# A helical minibinder on the basic face of a DUF448 protein

The surface covered by the binder was rich in lysine and arginine, and it ran from a loop near the N-terminus, across several strands, to the end of a helix. It belonged to a DUF448 domain-containing protein from a Clostridiales bacterium, and the binder was a helical miniprotein of 92 residues.

Target sequence: MTGKKVPMRTCIACRACKEKKDLLRIVKTNEGIVPDASGKLSGRGAYVCYDSVCVAKMKKTKALNRAFSCDVPESVYDGIEEAIKSENKS

Starting binder: QSIREKLIEILDIMRNEYGMDKNDIQDLFMQYIVMMPEISESDLKLIQESFDKLVEENEYISPDAILSIFEAFPKYAKIFDRILDKILKQLQ

In silico complex, binder last:
């Protein structure tokens, strides 16, 4: 009875189709735009690969500005970029 | 296959095969709409607001409700048709 398919999303930068858990969710909430590693925050979501190339492209093209129809501060993009670099440093 | 027929099929798959709720449905549709460069920034904002209102006011998102949003932007009819084909491909 629980044969539900796994939800897929598309990276906003490279358009790769991946399971939701394999993409970083970024949420526009009433209090701001934040990464949502838990997947539990309420709000509109945009998805990007855990890949510095994809995050750099997202920042360069200002893809979140379009996704959320607002001016997304550079500090938000910089924060996401730094978070991904911390995850990838080992 | 008409846009309406595609919407009926898409929403059936989203609910019955994936167990998506209304917020998941909105996220997936907006993901594809946002990626279409042919849609202007001002029109995109209006489309997003229409989906926000639809989700806010309704527990059940009907195919005809989404169709009504699309029909308010007839200049994008071919783009919406292309979006629905992409969503079907992803879901199947």
């Amino acid at each position: 009875m629980t044969g539900k398919k796994v939800p897929m999303r598309t990276c906003i930068a490279c358009r790769a189709c991946k399971e939701k858990k394999d993409l970083l969710r970024i949420v526009k909430t009433n209090e701001g735009i934040v990464p949502d590693a838990s997947g539990k925050l309420s709000g509109r979501g945009a998805y990007v690969c855990y890949d510095s190339v994809c995050v750099a492209k997202m920042k360069k093209t200002k893809a979140l500005n379009r996704a959320f129809s607002c001016d997304v501060p550079e500090s938000v993009y910089d924060g996401i970029e730094e978070a991904i670099k911390s995850e990838n440093k080992s | 296959q008409s846009i309406r027929e595609k919407l009926i099929e898409i929403l059936d798959i989203m609910r019955n095969e994936y167990g998506m709720d209304k917020n998941d449905i909105q996220d997936l549709f907006m993901q594809y709409i946002v990626m279409m460069p042919e849609i202007s920034e001002s029109d995109l904002k209006l489309i997003q607001e229409s989906f926000d209102k639809l989700v806010e006011e309704n527990e059940y998102i009907s195919p005809d409700a989404i169709l009504s949003i699309f029909e308010a932007f007839p200049k994008y009819a071919k783009i919406f048709d292309r979006i629905l084909d992409k969503i079907l491909k992803q879901l199947q």

At the outset, binder helix 1 lay against target residues K4 to P7. Helix 2 crossed the target's R9, T10, R15 and R25 and reached R66 and A67, while helix 3 met its R44, R66 and S69. Helix 5 touched the target's K5 and C17.

No affinity was measured, and all structures and outcomes here are computed predictions. Each variant was made from the best design so far and compared with it.

## D52A

Replacing D52 in binder helix 3 with alanine was predicted to be neutral, and the starting design was retained. The salt bridge to target R44 disappeared, while binder Q48 gained a hydrogen bond to that arginine, which may have compensated.

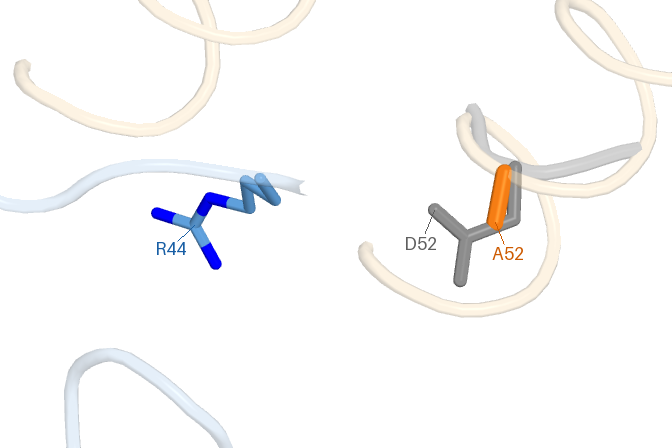
D52A beside target R44, with the old side chain in gray, the new one in orange and target residues in blue. These views use one predicted model apiece and draw its polar contacts as dashes; the description keeps to bonds found in a majority of the models.

## D24E

D24E, in binder helix 2, was predicted to be harmless but brought no gain, and was not kept. Aspartate had paired with target R9 and K20, whereas the longer glutamate paired only with K20. The bridge to R9 thus appeared dispensable here.

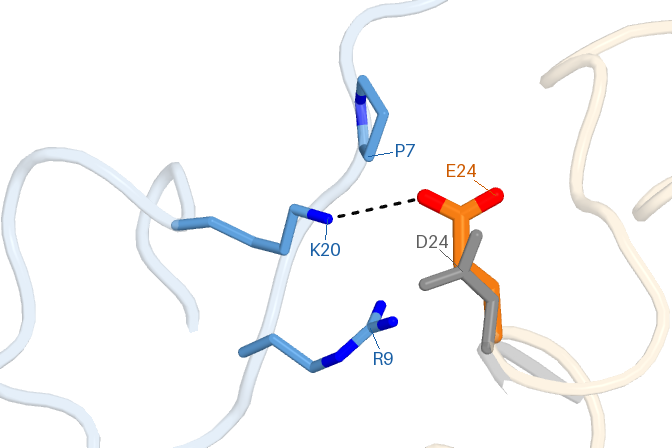
D24E with target P7, R9 and K20.

## Q31E

Q31E made the binder far more likely to bind, by the model, and was carried forward. Like glutamine, this helix 2 glutamate packed against target R9 and T10 and hydrogen-bonded to the side chain and backbone of T10. Binder D27 also gained a hydrogen bond to the backbone of target G45. With the local contacts unchanged, the likely advantage was charge: a carboxylate is a strong hydrogen-bond acceptor and complements a basic surface.

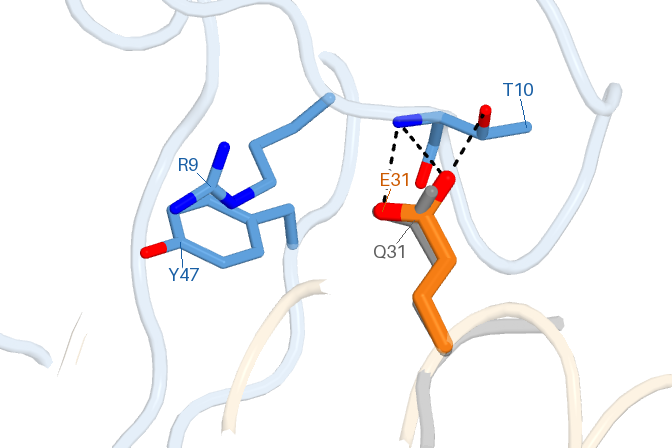
Q31E with target R9, T10 and Y47.

## D52Q

Glutamine in place of binder D52 was predicted to be deleterious and was discarded. It gave up the salt bridge and only grazed target G43 and R44. Binder Q48 traded packing on target R44 for a hydrogen bond, and switched from the backbone of target A67 to that of F68. Since alanine had been tolerated, albeit before Q31E, this rearrangement may have mattered more than the lost charge.

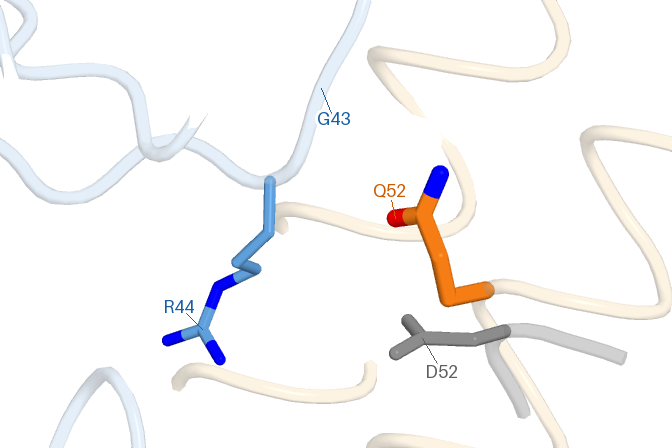
D52Q with target G43 and R44.

## R15F

The model rated R15F, in binder helix 1, as neutral, and it was not adopted. The arginine had no lasting contact with the target, and phenylalanine merely brushed target K4. A new hydrogen bond from binder Q48 to target R44 brought no evident benefit.

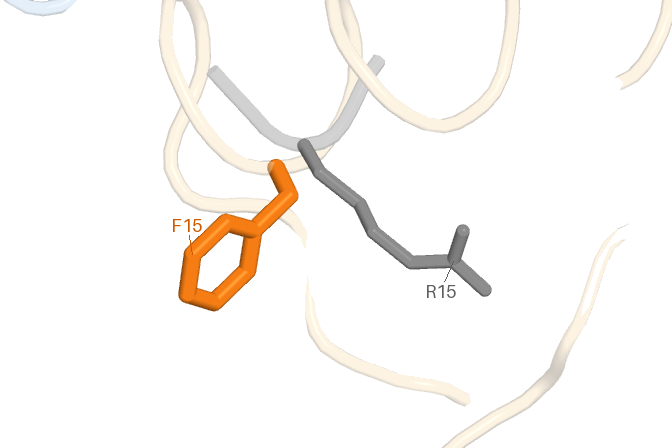
R15F, with no target residue near enough to be drawn.

## V34R

V34R was predicted to be severely harmful and was dropped. In binder helix 2, valine had packed against target R66 and A67, with its backbone hydrogen-bonded to R66. The variant could not be reliably placed on the target, plausibly because a long, positive side chain was crowded and repelled beside R66.

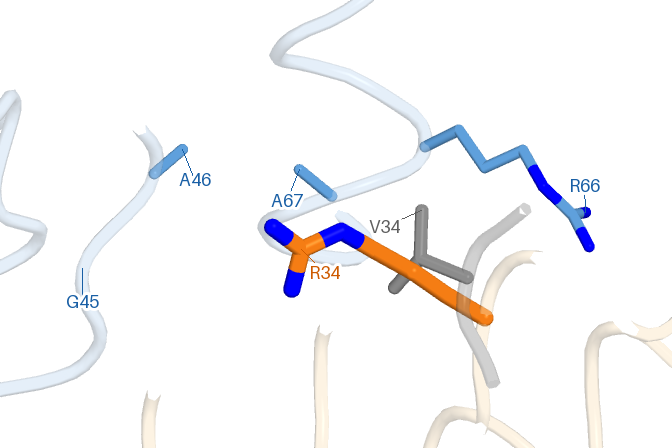
V34R with target G45, A46, R66 and A67.

## Q92D

At the binder's C-terminus, Q92D was predicted to be neutral and was left out. Both residues made only glancing contact with target K5, suggesting that negative charge offers little without a well-placed partner.

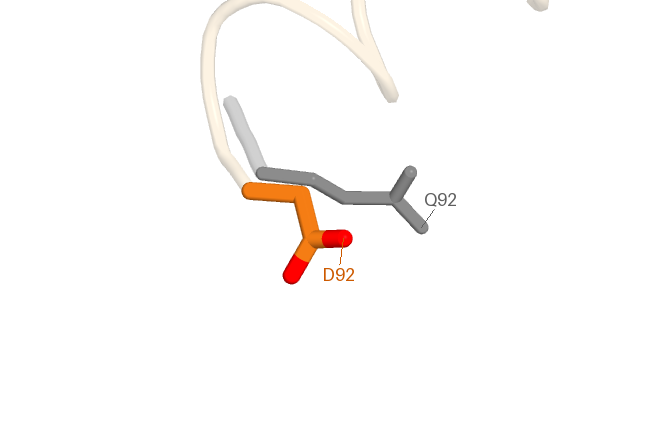
Q92D, with no target residue close enough to show.

## E31A

With E31A, the binder was far less likely to bind, by the model, so glutamate stayed. Alanine has neither the reach to pack as glutamate did on target R9 and T10 nor a side chain that can hydrogen-bond. No dependable binding arrangement emerged, which pointed to binder position 31 as an anchor.

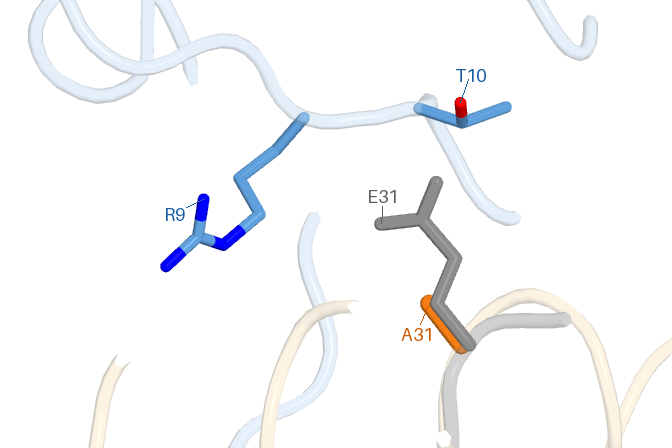
E31A with target R9 and T10.

## N16P/D27L/Q90L

The combination N16P/D27L/Q90L was predicted to be strongly deleterious and was rejected. The model found no convincing placement for it. Binder D27 had formed a salt bridge with target R25 and hydrogen bonds to Y47 and the G45 backbone, while binder Q90 had bonded to the backbone of target M8. Leucine side chains can do none of this. Binder N16 had no stable contact at this stage, but proline could have distorted helix 1, so the blame could not be assigned.

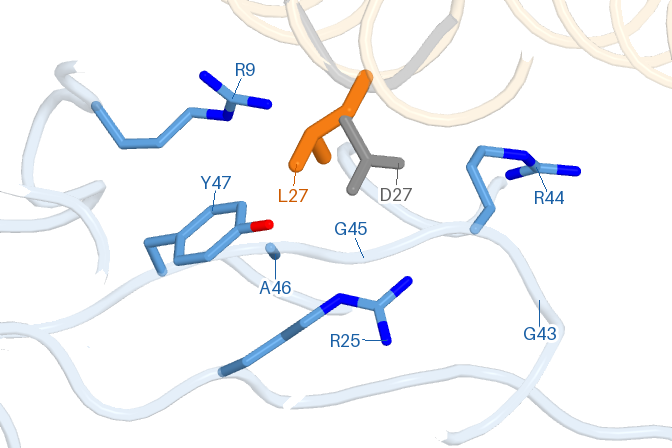
D27L, with the variant laid onto the earlier design's pose, among target residues including R25, G45 and Y47.

## I39L

I39L, in the loop after binder helix 2, was predicted to be beneficial and joined Q31E in the best design so far. Both isomers hydrogen-bonded to target R66 through their backbone. Elsewhere, binder Q26 began to pack on target R44 and binder Q48 bonded to the R66 backbone, while binder Q90 lost its bond to target M8. Leucine may have let the helices settle differently.

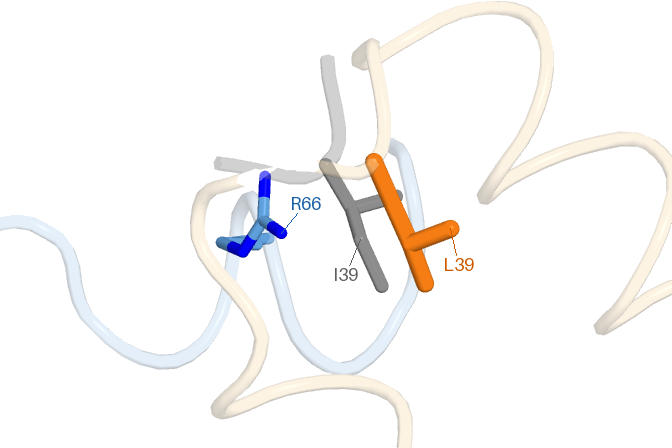
I39L beside target R66.

## Q26A

Trimming binder Q26 to alanine was predicted to be very harmful, and the substitution was set aside. Glutamine had packed from helix 2 against target R44, whereas alanine kept no consistent contact. The recently acquired packing therefore seemed important.

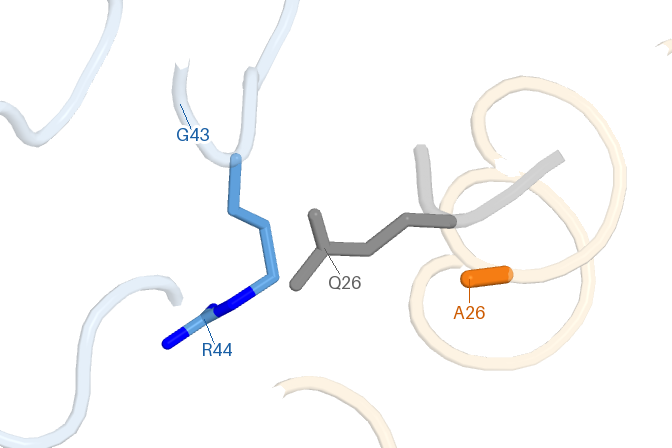
Q26A with target G43 and R44.

## Q26Y

Q26Y left the binder much less likely to bind, by the model, and glutamine was retained. Tyrosine packed on target R44 and added a hydrogen bond to it, but binder E17, D27 and M30 lost their packing on target K5, G45 and R44, respectively. The ring may have displaced its neighbours. Together with Q26A, this suggested a site with a narrow tolerance for size.

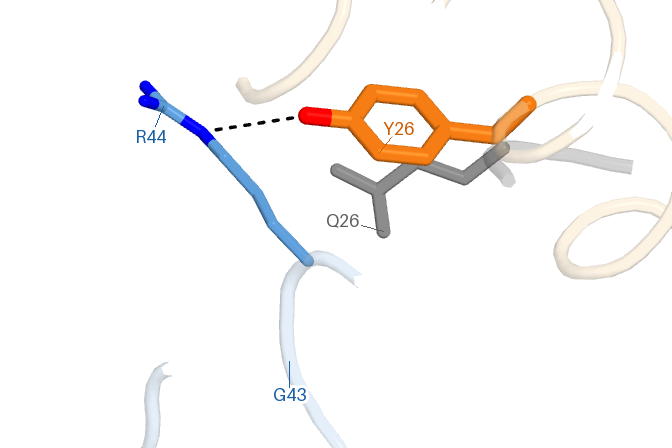
Q26Y with target G43 and R44.

## M36A/Q48L/I66V

M36A/Q48L/I66V was predicted to be helpful, and all three substitutions were carried forward. Binder loop residue 36 kept its backbone hydrogen bond to target R66, and binder residue 66, in helix 4, had no persistent target contact in either form. In helix 3, L48 still packed on target R44 but gave up glutamine's hydrogen bonds to target S69 and the backbone of R66 and A67. Leucine may suit the aliphatic stem of arginine, although no variant isolated its contribution.

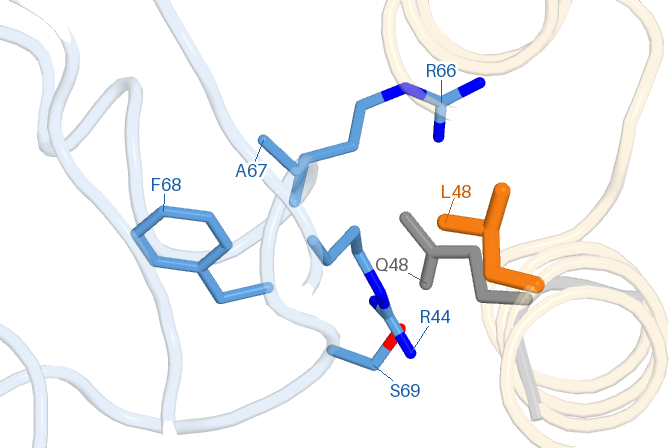
Q48L with target R44, R66, A67, F68 and S69.

## M20R/D24Y/E31Q

The model judged M20R/D24Y/E31Q highly deleterious, and it went no further. Binder loop residue 20 lost its faint contact with target P7 and R9. Binder Y24 kept a backbone hydrogen bond to R9 but lost the salt bridges to R9 and K20, and binder Q31 bonded to the backbone of target T10 but not its side chain. Binder N16 and E17 also lost their backbone bonds to target K4 and K5. Each substitution made the binder less negative, a plausible shared liability against this surface.

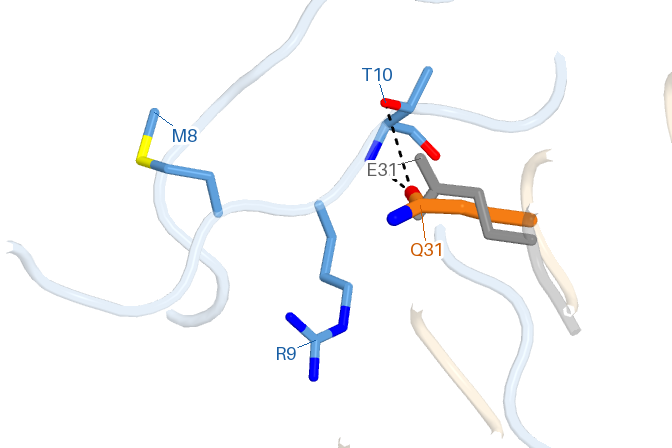
E31Q with target M8, R9 and T10.

## L44F

L44F, in binder helix 3, was predicted to be very harmful and was not kept. Phenylalanine packed on target R66 as leucine had, so the contacts did not explain the result. The rigid ring may have fitted poorly.

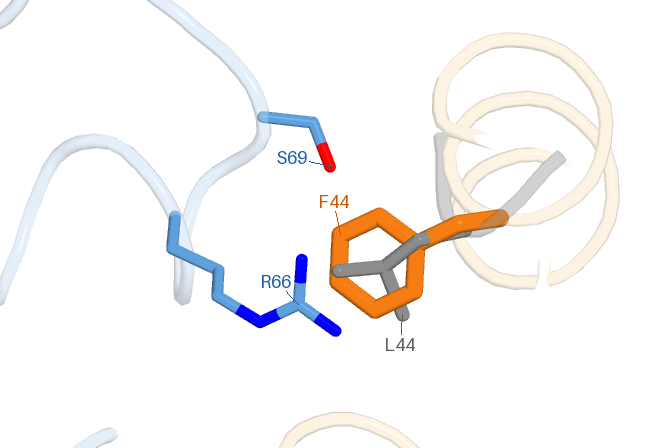
L44F with target R66 and S69.

## V34A

By the model, V34A made the binder less likely to bind, and valine stayed. The backbone hydrogen bond to target R66 survived, and binder L39 re-formed its own, but the packing on target R66 and A67 vanished. Given the outcome with arginine, the site appeared to want a compact hydrophobic group large enough to fill it.

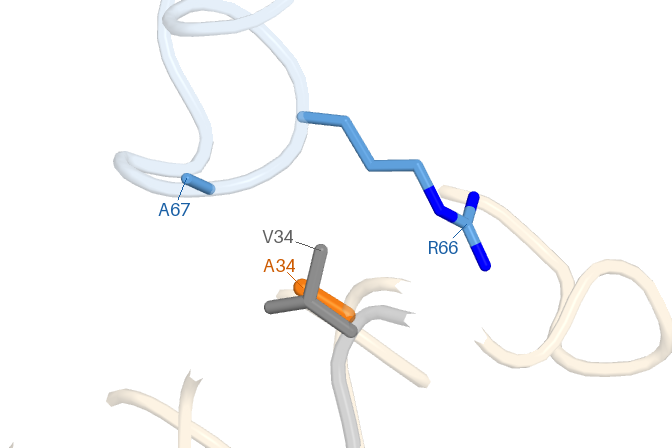
V34A with target R66 and A67.

## E49D

Shortening binder E49 to aspartate was predicted to be neutral, and the substitution was not adopted. A marginal contact from helix 3 to target R44 became a salt bridge. This may have been redundant, since binder D52 already paired with that arginine.

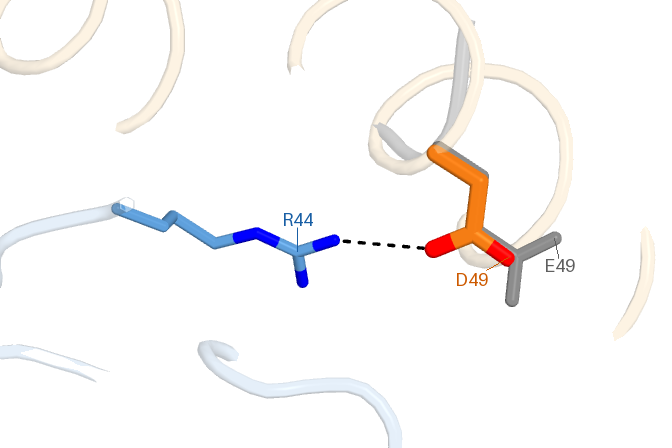
E49D beside target R44.

## E31I/L44V/L48M

E31I/L44V/L48M was predicted to be harmful and was discarded. Binder I31 packed on target T10 and I12 but lost the hydrogen bonds to T10, and binder L28 stopped packing on target R9. Binder V44 and M48 kept the packing on target R66 and R44, respectively, and binder M30 and E41 gained packing on target A67 and R66. The loss of E31 was a likely cause, given the earlier variants, but the companion substitutions may have contributed.

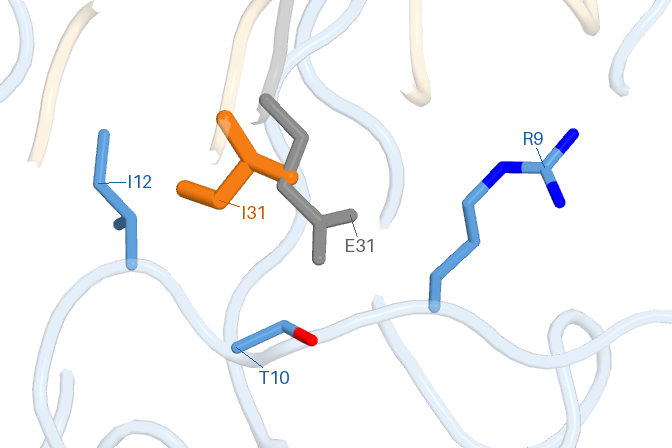
E31I with target R9, T10 and I12.

## E9R

Reversing the charge in binder helix 1 with E9R was predicted to be harmless, without benefit, and glutamate was retained. Neither residue made sustained contact with the target, so positive charge seemed tolerable at this position outside the interface.

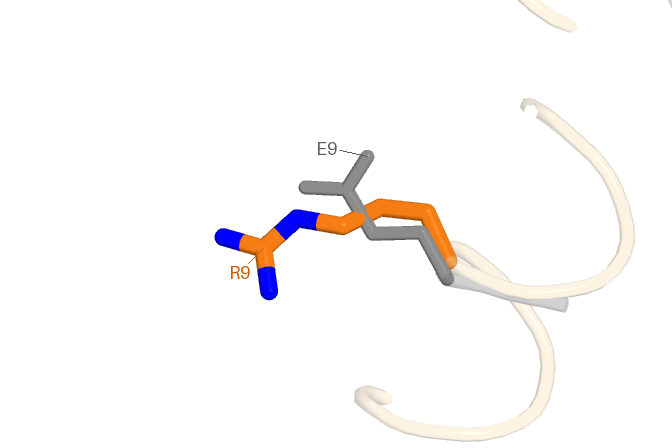
E9R, with no target residue within drawing range.

## The resulting design

The best design overall carried Q31E/M36A/I39L/Q48L/I66V. It had a confidently modelled interface and was predicted to be far more likely to bind than the starting design.

Final binder: QSIREKLIEILDIMRNEYGMDKNDIQDLFMEYIVMAPELSESDLKLILESFDKLVEENEYISPDAVLSIFEAFPKYAKIFDRILDKILKQLQ

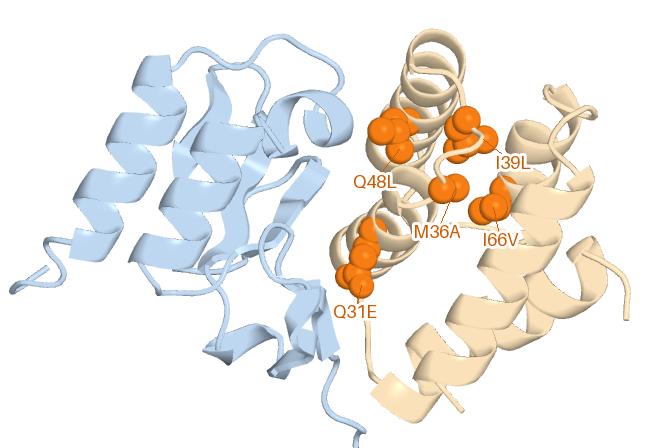
The final complex, with the target in pale blue, the binder in pale orange and side chains that differ from the start as orange spheres.

## What the target wants from a binder

The predictions favored well-placed acidic groups on binder helix 2. The clearest was E31, hydrogen-bonded to target T10. Binder D27 engaged target R25, G45 and Y47, although it was never changed alone. Binder D24 paired with target R9 and K20, and glutamate served about as well there.

Around target R44 and R66, the predictions favored side chains of moderate size. Binder V34 and L44 packed on R66, and binder Q26 appeared important beside R44, although it was not among the final model's main contacts. Leucine was preferred to isoleucine at binder position 39, and L48 was compatible with packing on R44. Backbone hydrogen bonds from binder residues 34 and 36 to target R66, and from 16, 17 and 91 to target K4 and K5, also supported the modelled interface.

The predictions argued against removing the carboxylate at binder position 31, placing arginine at 34, trimming 26 or 34 to alanine, and introducing tyrosine at 26, phenylalanine at 44 or glutamine at 52. Extra peripheral charge or an additional salt bridge brought no predicted gain. What the model rewarded was acidic groups with specific partners, alongside side chains that fitted without crowding their neighbours.